# A nanobody against gentisate 1,2-dioxygenase

An arginine sits in a loop just beyond a short strand of gentisate 1,2-dioxygenase from Pseudomonadota, where the nanobody studied here meets its target. Every structure and binding outcome below is predicted by computation, and none has been measured.

Target sequence: MQLLPKGFASRVARTTDSTIYHVVEGSGQVTIGNETFHFTAKDIFVVPTWHGVSFQTTEDTVLFSFSDKPVQEALGLFREARY

Starting nanobody: QVQLQESGGGLVMTGGSLRLSCAVSGRIPSNIALAWFRQAPGKEREFVSGMQWDVGLTYSADSVKDRFTISRDKTKNTVYLQMNSLKPEDTAVYYCAAANYDEYINLNRKEEFDYWGQGTQVTVSS

Co-folded model of the target and the binder:
Amino acid sequence: MQLLPKGFASRVARTTDSTIYHVVEGSGQVTIGNETFHFTAKDIFVVPTWHGVSFQTTEDTVLFSFSDKPVQEALGLFREARY
Amino acid sequence: QVQLQESGGGLVMTGGSLRLSCAVSGRIPSNIALAWFRQAPGKEREFVSGMQWDVGLTYSADSVKDRFTISRDKTKNTVYLQMNSLKPEDTAVYYCAAANYDEYINLNRKEEFDYWGQGTQVTVSS
């Protein structure tokens, strides 16, 4: 679970895992690959493998996420790039 | 090192519009945030509007989000602040600020920003 205060911006990064995000509360924008999406409470979105992701909150935001990262790390497959 | 130079300030009547420019020079990293702050006489410098340079995501203070728009032109290395429906309370020195950040930045916090311009005066008359 991630707590992101209003006005937070994240560095663009991409990883080999796939991640499902659930917006528990809050609102903002997320860029996934070449597309930007607005999110609000109760939204669910997926960041597929090796897609760049960056968040920017417009309200205090609580995110839950789940990914296959632990499996990839155990198999030596996890890779990361930060921009 | 990033250097910032503001321009476009001036005197404008209530209800008018003004567009500020901030020329960004020097070595510009991809993970740089740009923001406008303002300081009225006797007040603390406060956040107005900011953006992530690379992806172009923007964020504005609630007090101005319906009237002010931040934008950028990557080919000119310039950040703009379009100010519409100006009010006397918008009178302040407007500063362009920049920060190179690692994972996250709180755009609201002036302490997060390492580089500042000299400021440009905006005066809104009634």
């Amino acid at each position: 679970m991630q707590l992101l205060p209003k006005g937070f911006a994240s560095r663009v990064a991409r990883t080999t895992d796939s991640t499902i995000y659930h917006v528990v509360e809050g609102s903002g924008q997320v860029t996934i690959g070449n597309e930007t999406f607005h999110f609000t409470a109760k939204d669910i979105f997926v960041v597929p493998t090796w897609h760049g992701v960056s968040f920017q909150t417009t309200e205090d935001t609580v995110l839950f996420s789940f990914s296959d990262k632990p499996v990839q790390e155990a198999l030596g497959l996890f890779r990361e790039a930060r921009y | 090192q990033v250097q910032l130079q503001e321009s476009g300030g001036g005197l404008v009547m209530t209800g008018g519009s003004l567009r500020l420019s901030c020329a960004v020079s020097g070595r510009i990293p991809s993970n740089i945030a740009l923001a406008w702050f303002r300081q009225a006489p006797g007040k603390e410098r406060e956040f107005v509007s900011g953006m992530q340079w690379d992806v172009g995501l923007t964020y504005s203070a609630d007090s101005v989000k319906d009237r002010f728009t931040i934008s950028r032109d990557k080919t000119k290395n310039t950040v703009y602040l379009q100010m519409n429906s100006l009010k006397p309370e918008d009178t302040a020195v407007y500063y362009c600020a920049a920060a190179n950040y690692d994972e996250y930045i709180n755009l609201n916090r002036k302490e997060e920003f390492d580089y500042w311009g000299q400021g440009t005066q905006v005066t809104v008359s009634s």

Numbering runs sequentially along each chain, without an antibody scheme. The arginine is target Arg11. The binder's CDR3 runs along target Gly7 to Arg11, pairing backbone to backbone, while its Asp102 and Glu103 form salt bridges in the area of target Arg11 and Arg82. CDR2 lies against the neighbouring strands, around target Gln56. Each round alters the current lead, the best design so far.

## The CDR2 and CDR1 flanks

Round 1 combines T58A and Y59E, and predicted binding trails that of the current lead. In the starting design, binder Thr58 makes backbone hydrogen bonds to target Gln29 and Gln56, and Tyr59 packs against target Lys6, Gly7, Gln56 and Thr58. The variant has no reliable pose. Losing the broad aromatic ring is a plausible cause, though the replacements are not separated.

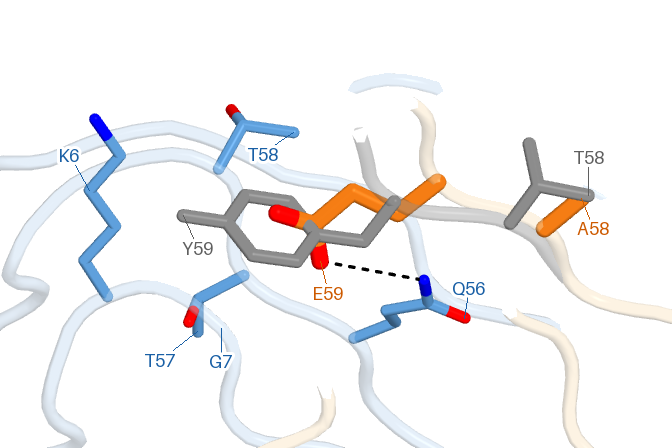
T58A and Y59E near target Lys6, Gly7, Gln56 and Thr58, with old side chains gray, new ones orange and target residues blue. Dashes in these pictures mark polar contacts in a single prediction; the text counts only contacts that most of the models share.

In round 2, the S30P mutant should bind about as well as the current lead. Serine and proline alike only graze target Tyr83, suggesting that this CDR1 position contributes little. Binder Thr58 loses its backbone bond to target Gln56, and the starting design stays.

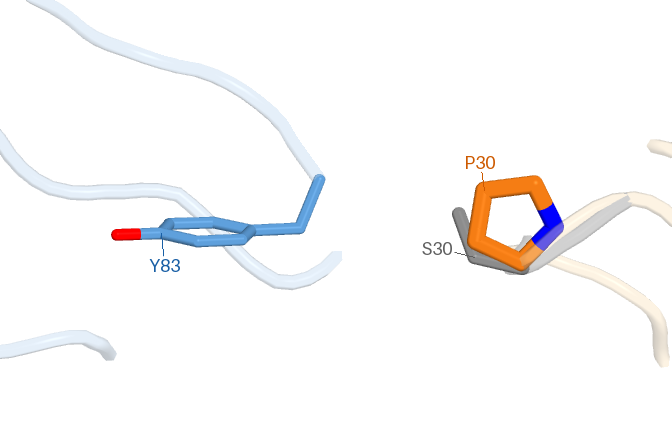
S30P beside target Tyr83.

## CDR3 and its neighbours

For N31W, Y101Q and N108Y in round 3, the model gives impaired binding. Binder Asn31 and Tyr101 ordinarily rest against target Arg11, and Asn108 hydrogen-bonds to the backbone of target Lys6. No dependable pose emerges, and either the added bulk or the lost ring at 101 could be responsible.

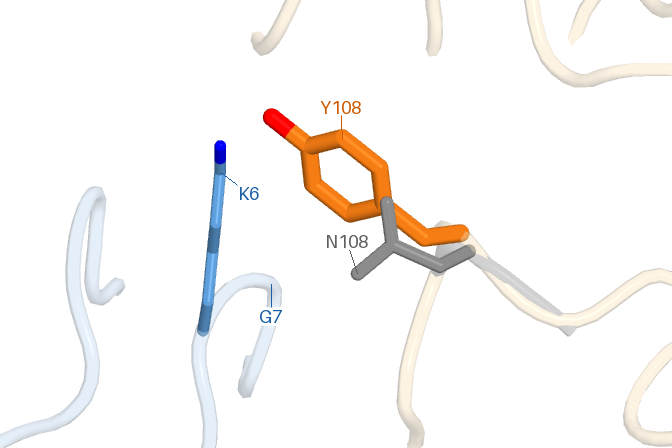
N108Y near target Lys6 and Gly7.

Following Y101G and N106H in round 4, the target is expected to be bound less well, with no settled pose. Glycine removes the ring that lies against target Arg11 and may loosen CDR3. Histidine replaces the asparagine touching target Phe8, so the cause remains ambiguous.

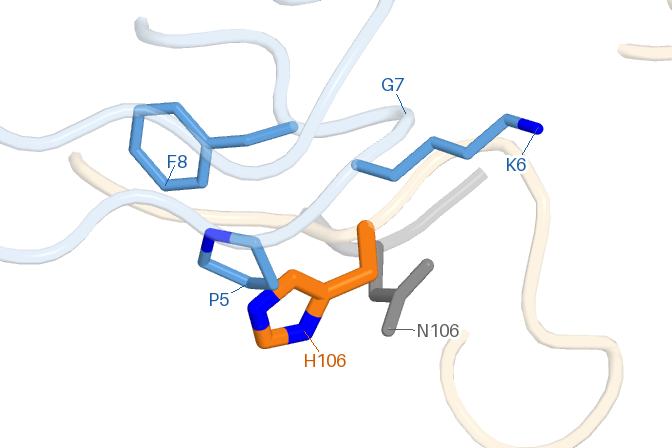
N106H near target Pro5, Lys6, Gly7 and Phe8.

Round 5 pairs L57G with Y101F, and predicted binding surpasses that of the current lead. Binder Phe101 keeps an aromatic face against target Arg11 and also touches Ser10. Gly57 gives up leucine's packing on target Gln29 and Gln56, along with a backbone bond to the latter.

CDR2 appears to resettle. Binder Val55 now meets target Thr31, Gln52 shifts a hydrogen bond from the backbone of target Phe55 to that of Ser10, and binder Thr58 loses its bond to target Gln56. Both replacements are kept, and neither can take sole credit.

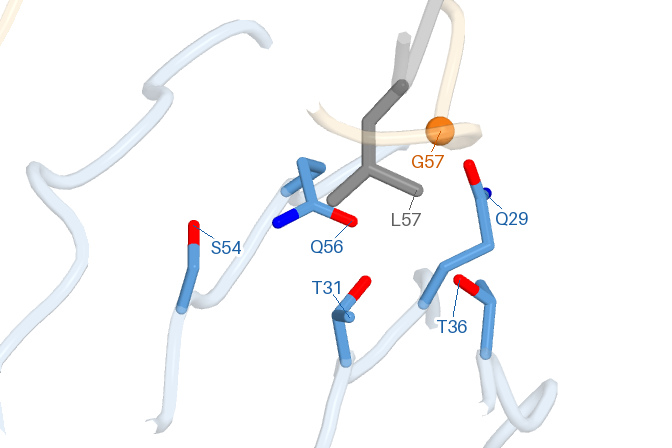
L57G near target Gln29, Thr31 and Gln56.

The N106L and F113Y mutant of round 6 should bind far less avidly than the current lead. Leucine removes the polar amide beside the target's N-terminal segment, while binder Phe113 has no lasting target contact to lose. The variant cannot be placed reliably, and the contacts do not explain why.

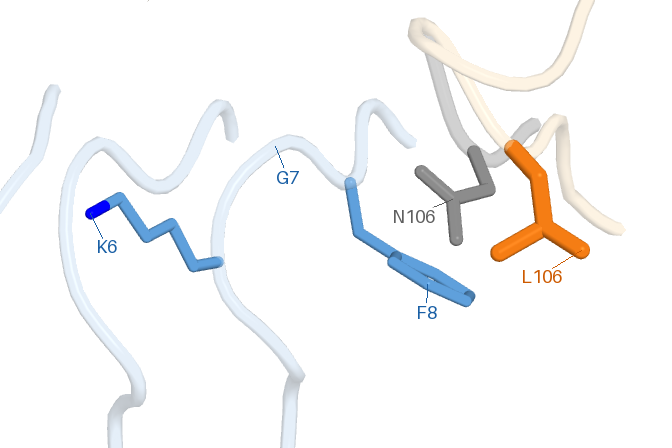
N106L near target Lys6, Gly7 and Phe8, with the variant overlaid on the earlier pose.

The prediction for E103D in round 7 is improved binding. Like glutamate, the binder's aspartate forms a salt bridge with target Arg82 and pairs its backbone with target Arg11. With the contacts unchanged, one inference is that a shorter, less flexible side chain holds the same charge in place more easily. Asp103 is carried forward.

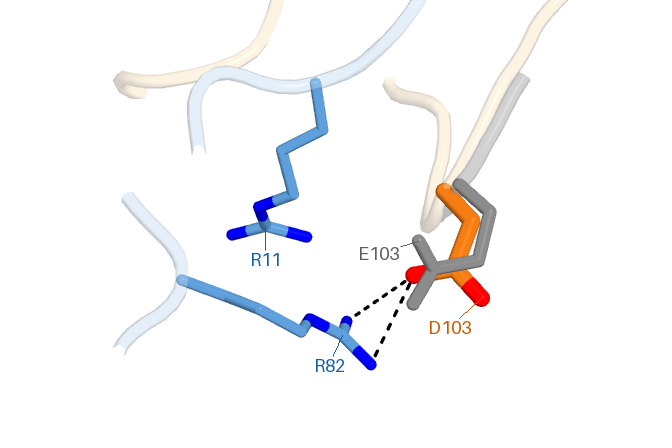
E103D with target Arg11 and Arg82.

After I105S in round 8, the target is expected to be bound much more weakly, and no convincing pose remains. Binder Ile105 pairs with target Ala9 through its backbone, which serine could also do. Isoleucine's branched, hydrophobic side chain favors an extended strand, however, and may hold that backbone in position.

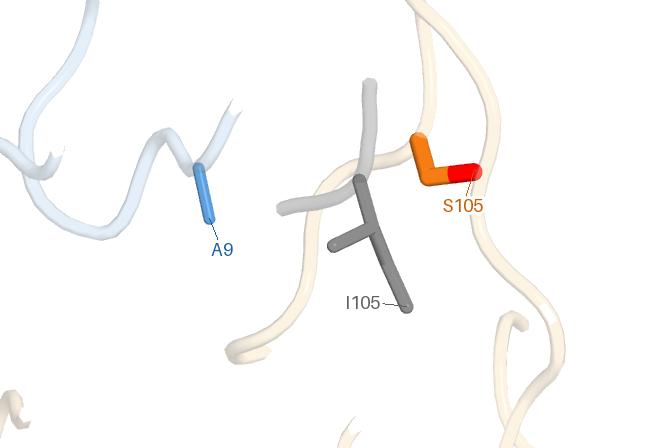
I105S beside target Ala9, with the variant overlaid on the earlier pose.

## CDR2 and the central strand

Round 9 introduces S30R and Q52Y, and predicted binding falls far behind that of the current lead. Binder Ser30 has no persistent contact, but Gln52 packs on target Ala9 and hydrogen-bonds to Ser54 and the Ser10 backbone. Tyrosine may disturb this network, and arginine adds positive charge toward an already basic site. No pose is secure enough to distinguish these explanations.

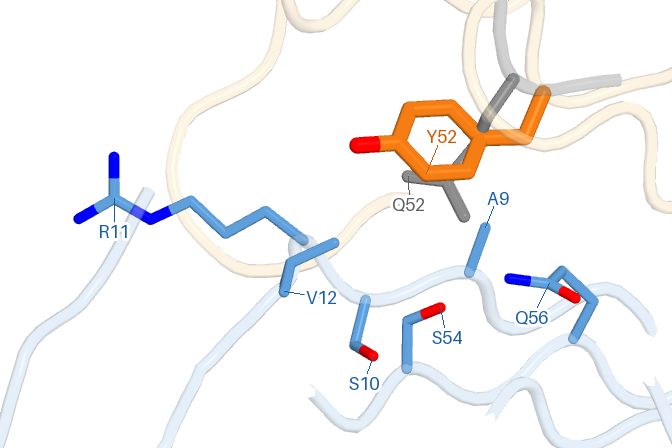
Q52Y near target Ala9, Ser10, Arg11 and Ser54.

In round 10, the mutant carrying S30R, V55T and N106L should bind far less avidly. Threonine adds a hydroxyl where binder Val55 packs on target Thr31 and Gln56, and leucine replaces an asparagine that only brushes target Pro5 and Gly7. The pose is uncertain, and the loss cannot be assigned to any one replacement.

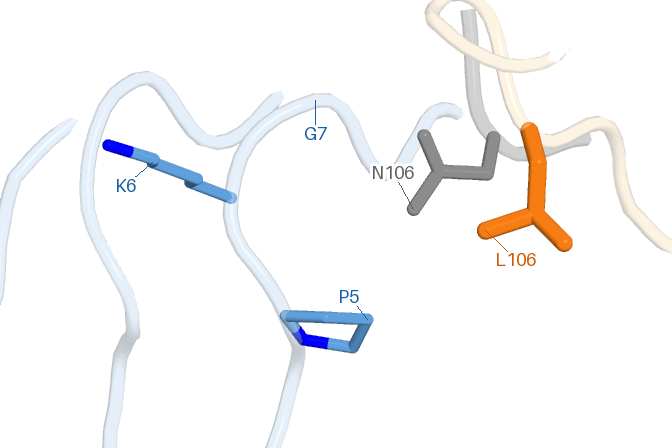
N106L near target Pro5, Lys6 and Gly7, with the variant overlaid on the earlier pose.

For N31D and I105M in round 11, the model gives severely impaired binding and no trustworthy pose. Aspartate at binder position 31 might seem to suit the adjacent target Arg11, but methionine removes the branching at 105, opposite target Ala9. This fits the inference from serine, although Asp31 may share the blame.

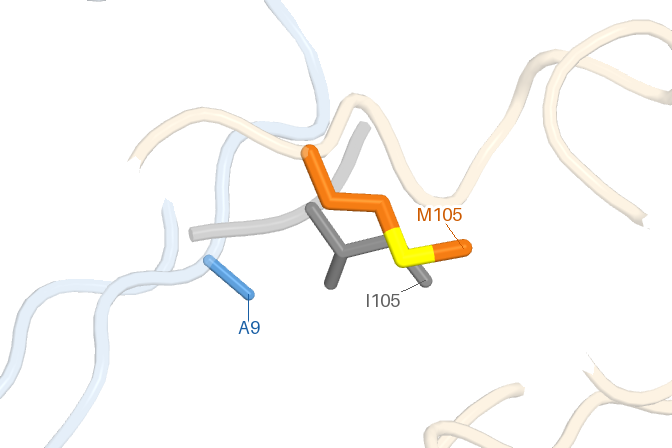
I105M beside target Ala9.

With S30R, Q52Y and N108Q in round 12, the target is expected to be bound far worse. Binder position 108, now barely in reach of target Lys6, gains a longer amide. This does not rescue the pair from round 9, and the pose again stays unresolved.

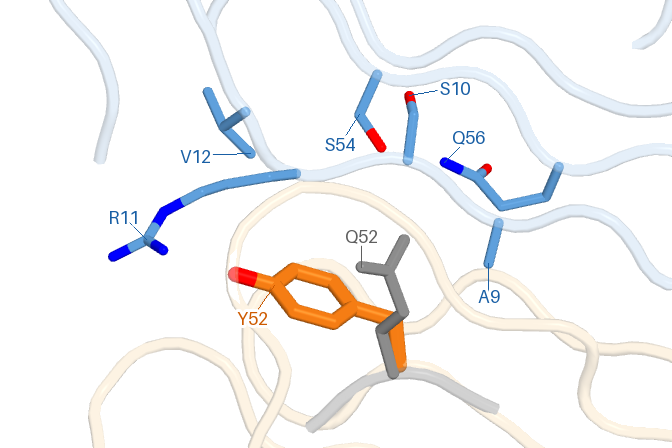
Q52Y near target Ala9, Ser10, Arg11 and Ser54, with the variant overlaid on the earlier pose.

Round 13 makes G57T and Y59N, and predicted binding trails that of the current lead. Binder Thr57 packs on target Thr36 and Gln56 and hydrogen-bonds to the latter. Binder Thr58 regains its bond to Gln56, and Asn106 settles against target Gly7. Asn59, however, only skims the surface where tyrosine covered target Lys6, Gly7 and Thr58. The lost ring probably outweighs the new bonds.

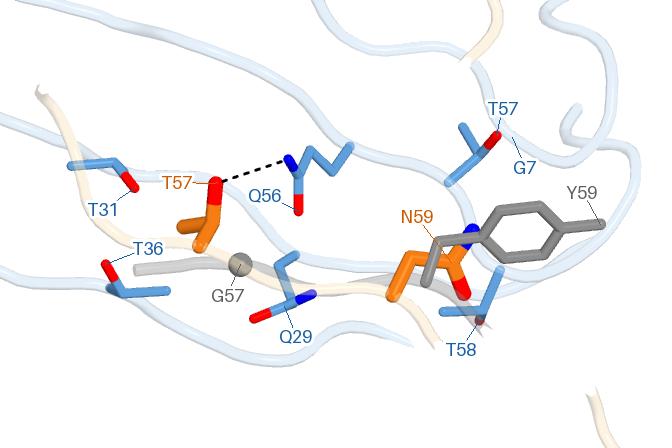
G57T and Y59N near target Gly7, Thr36, Gln56 and Thr58.

Round 14 tests Q52Y alone, and the mutant should bind far less avidly than the current lead. No reliable pose is found. In this background, the large ring apparently cannot substitute for binder Gln52 and its hydrogen bonds to target Ser10 and Ser54.

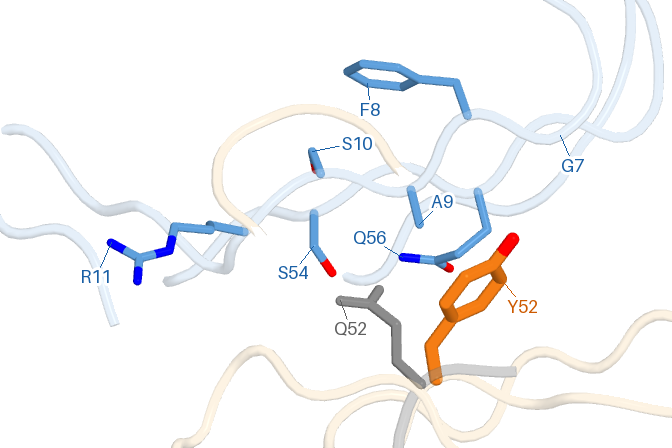
Q52Y near target Ala9, Ser10, Ser54 and Gln56.

The prediction for Q52Y, V55T and N106L in round 15 is improved binding. Binder Tyr52 packs on target Ala9, Arg11 and Val12, and hydrogen-bonds to the Val12 backbone. Thr55 retains valine's packing on target Thr31 and Gln56 while adding a hydrogen bond to Gln56. Leu106 finds hydrophobic partners in target Pro5 and Phe8.

All three are kept. Each has appeared in a variant predicted to be much weaker, and Tyr52 fared badly alone, so its value depends on its companions. They may together support a fit that the tyrosine cannot reach unaided.

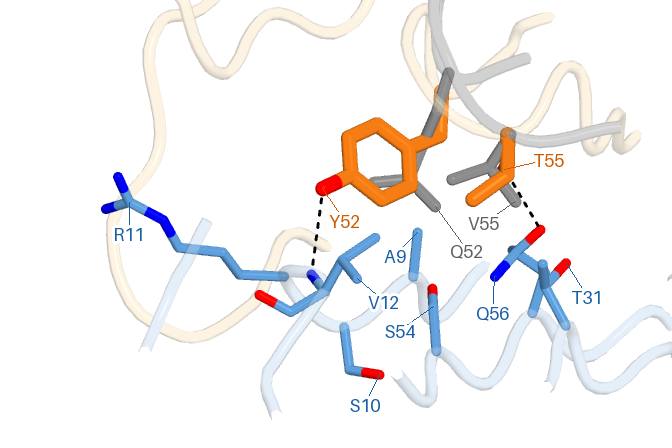
Q52Y and V55T near target Ala9, Arg11, Val12, Thr31 and Gln56.

## The N-terminal segment and the loops around it

Following N100F and N108Q in round 16, the target is expected to be bound better than by the current lead. Binder Gln108 reaches the backbone of target Lys6 with a hydrogen bond that asparagine was no longer making. Position 100 has no steady contact before or after, so any effect there is presumably indirect.

Elsewhere, binder Tyr52 gains packing on target Gln56, Leu107 loses packing on target Ala9, and Asp62 no longer sits close to the like-charged target Glu59. Both replacements are retained, with their separate contributions unknown.

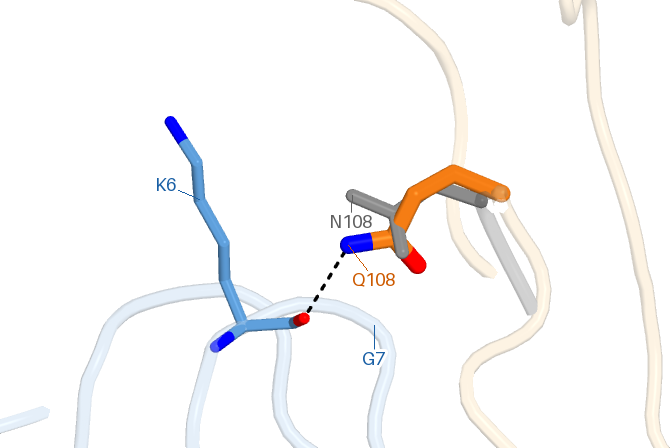
N108Q near target Lys6 and Gly7.

Round 17 makes Y59G, and predicted binding falls far short of the current lead's. Glycine leaves no side chain to cover target Lys6, Gly7 and Thr58, and the pose becomes unreliable. This single replacement supports the inference from rounds 1 and 13 that the tyrosine is an anchor.

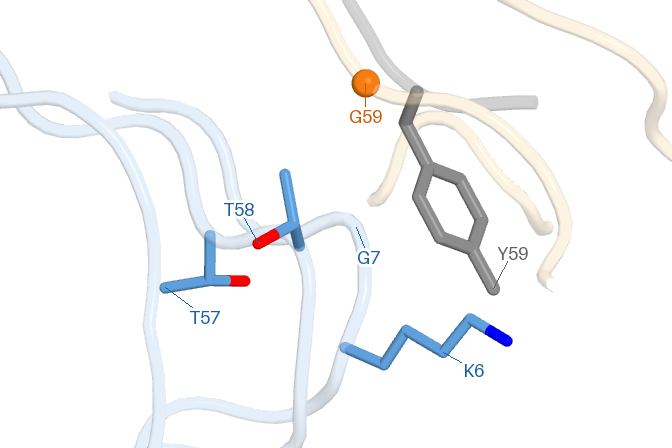
Y59G near target Lys6, Gly7 and Thr58.

In round 18, the L106F mutant should bind far less avidly, and it has no well-defined pose. Binder Leu106 fits against target Pro5 and Phe8. Phenylalanine is also hydrophobic, so its greater size and rigid, flat shape are the likelier problem.

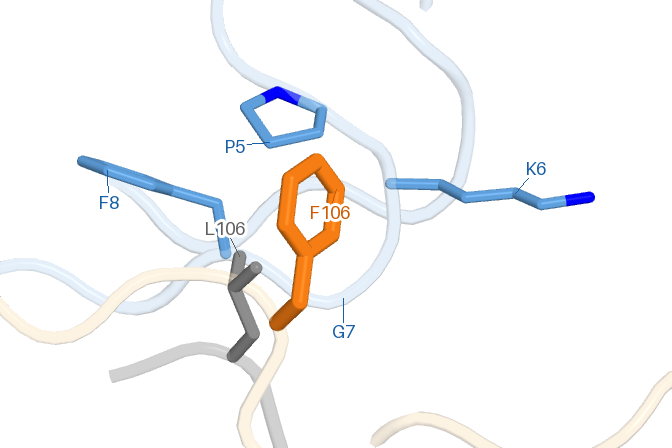
L106F near target Pro5 and Phe8, with the variant overlaid on the earlier pose.

For the reversions Y52Q and T55V in round 19, the model gives severely impaired binding. The pose shifts, and neither restored residue keeps a steady contact, so the hydrogen bonds to target Val12 and Gln56 disappear. Binder Asp102 also loses its salt bridges to target Arg11 and Arg82. Residues that served the starting design apparently no longer suit their altered surroundings.

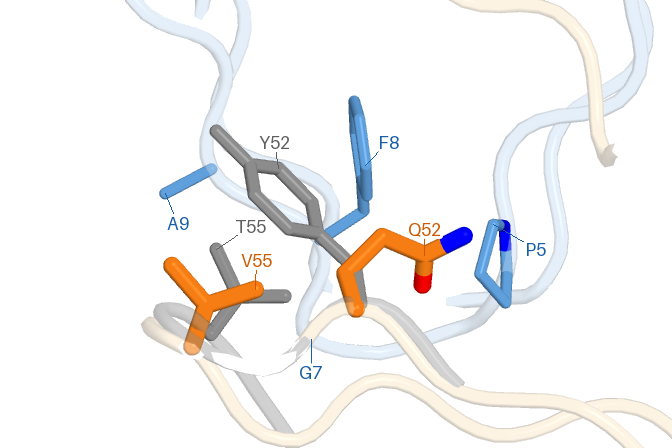
Y52Q and T55V, with target Pro5, Gly7, Phe8 and Ala9 drawn and the old binder overlaid on the new pose.

## What the target wants

The best design is that of round 16, carrying Q52Y, V55T, L57G, N100F, Y101F, E103D, N106L and N108Q. It is predicted to bind far better than the starting nanobody, with a confidently modelled interface.

Final nanobody: QVQLQESGGGLVMTGGSLRLSCAVSGRIPSNIALAWFRQAPGKEREFVSGMYWDTGGTYSADSVKDRFTISRDKTKNTVYLQMNSLKPEDTAVYYCAAAFFDDYILLQRKEEFDYWGQGTQVTVSS

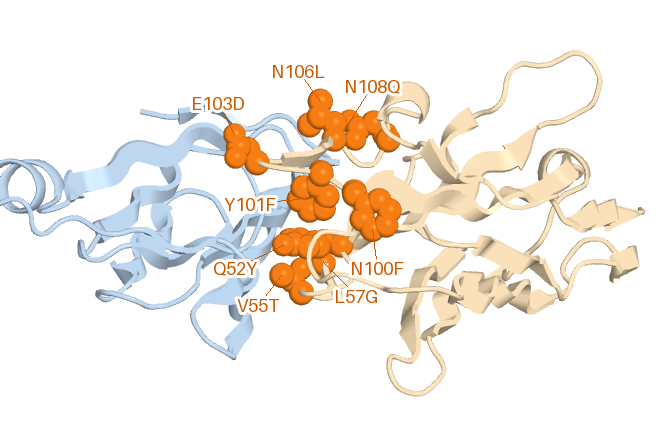
The final complex, with the target pale blue, the binder pale orange and side chains that differ from the start as orange spheres.

The predictions favor a CDR3 whose backbone at 103, 105 and 107 pairs with target Arg11, Ala9 and Gly7, with isoleucine retained at 105. Around the target's Arg11 and Arg82, the preferred binder has aspartates at 102 and 103, an aromatic ring at 101 and asparagine at 31. Along the N-terminal segment, its Tyr104 and Leu106 meet target Phe8, and Gln108 reaches the Lys6 backbone.

In CDR2, the predictions favor keeping Tyr59 and adopting Tyr52 together with Thr55 and Leu106. They argue against stripping the ring from 59, putting serine at 105 or enlarging 106 to phenylalanine. Arginine at 30 appears only in weaker variants, though never alone. Above all, they caution against introducing or reverting only part of the set at binder positions 52, 55 and 106.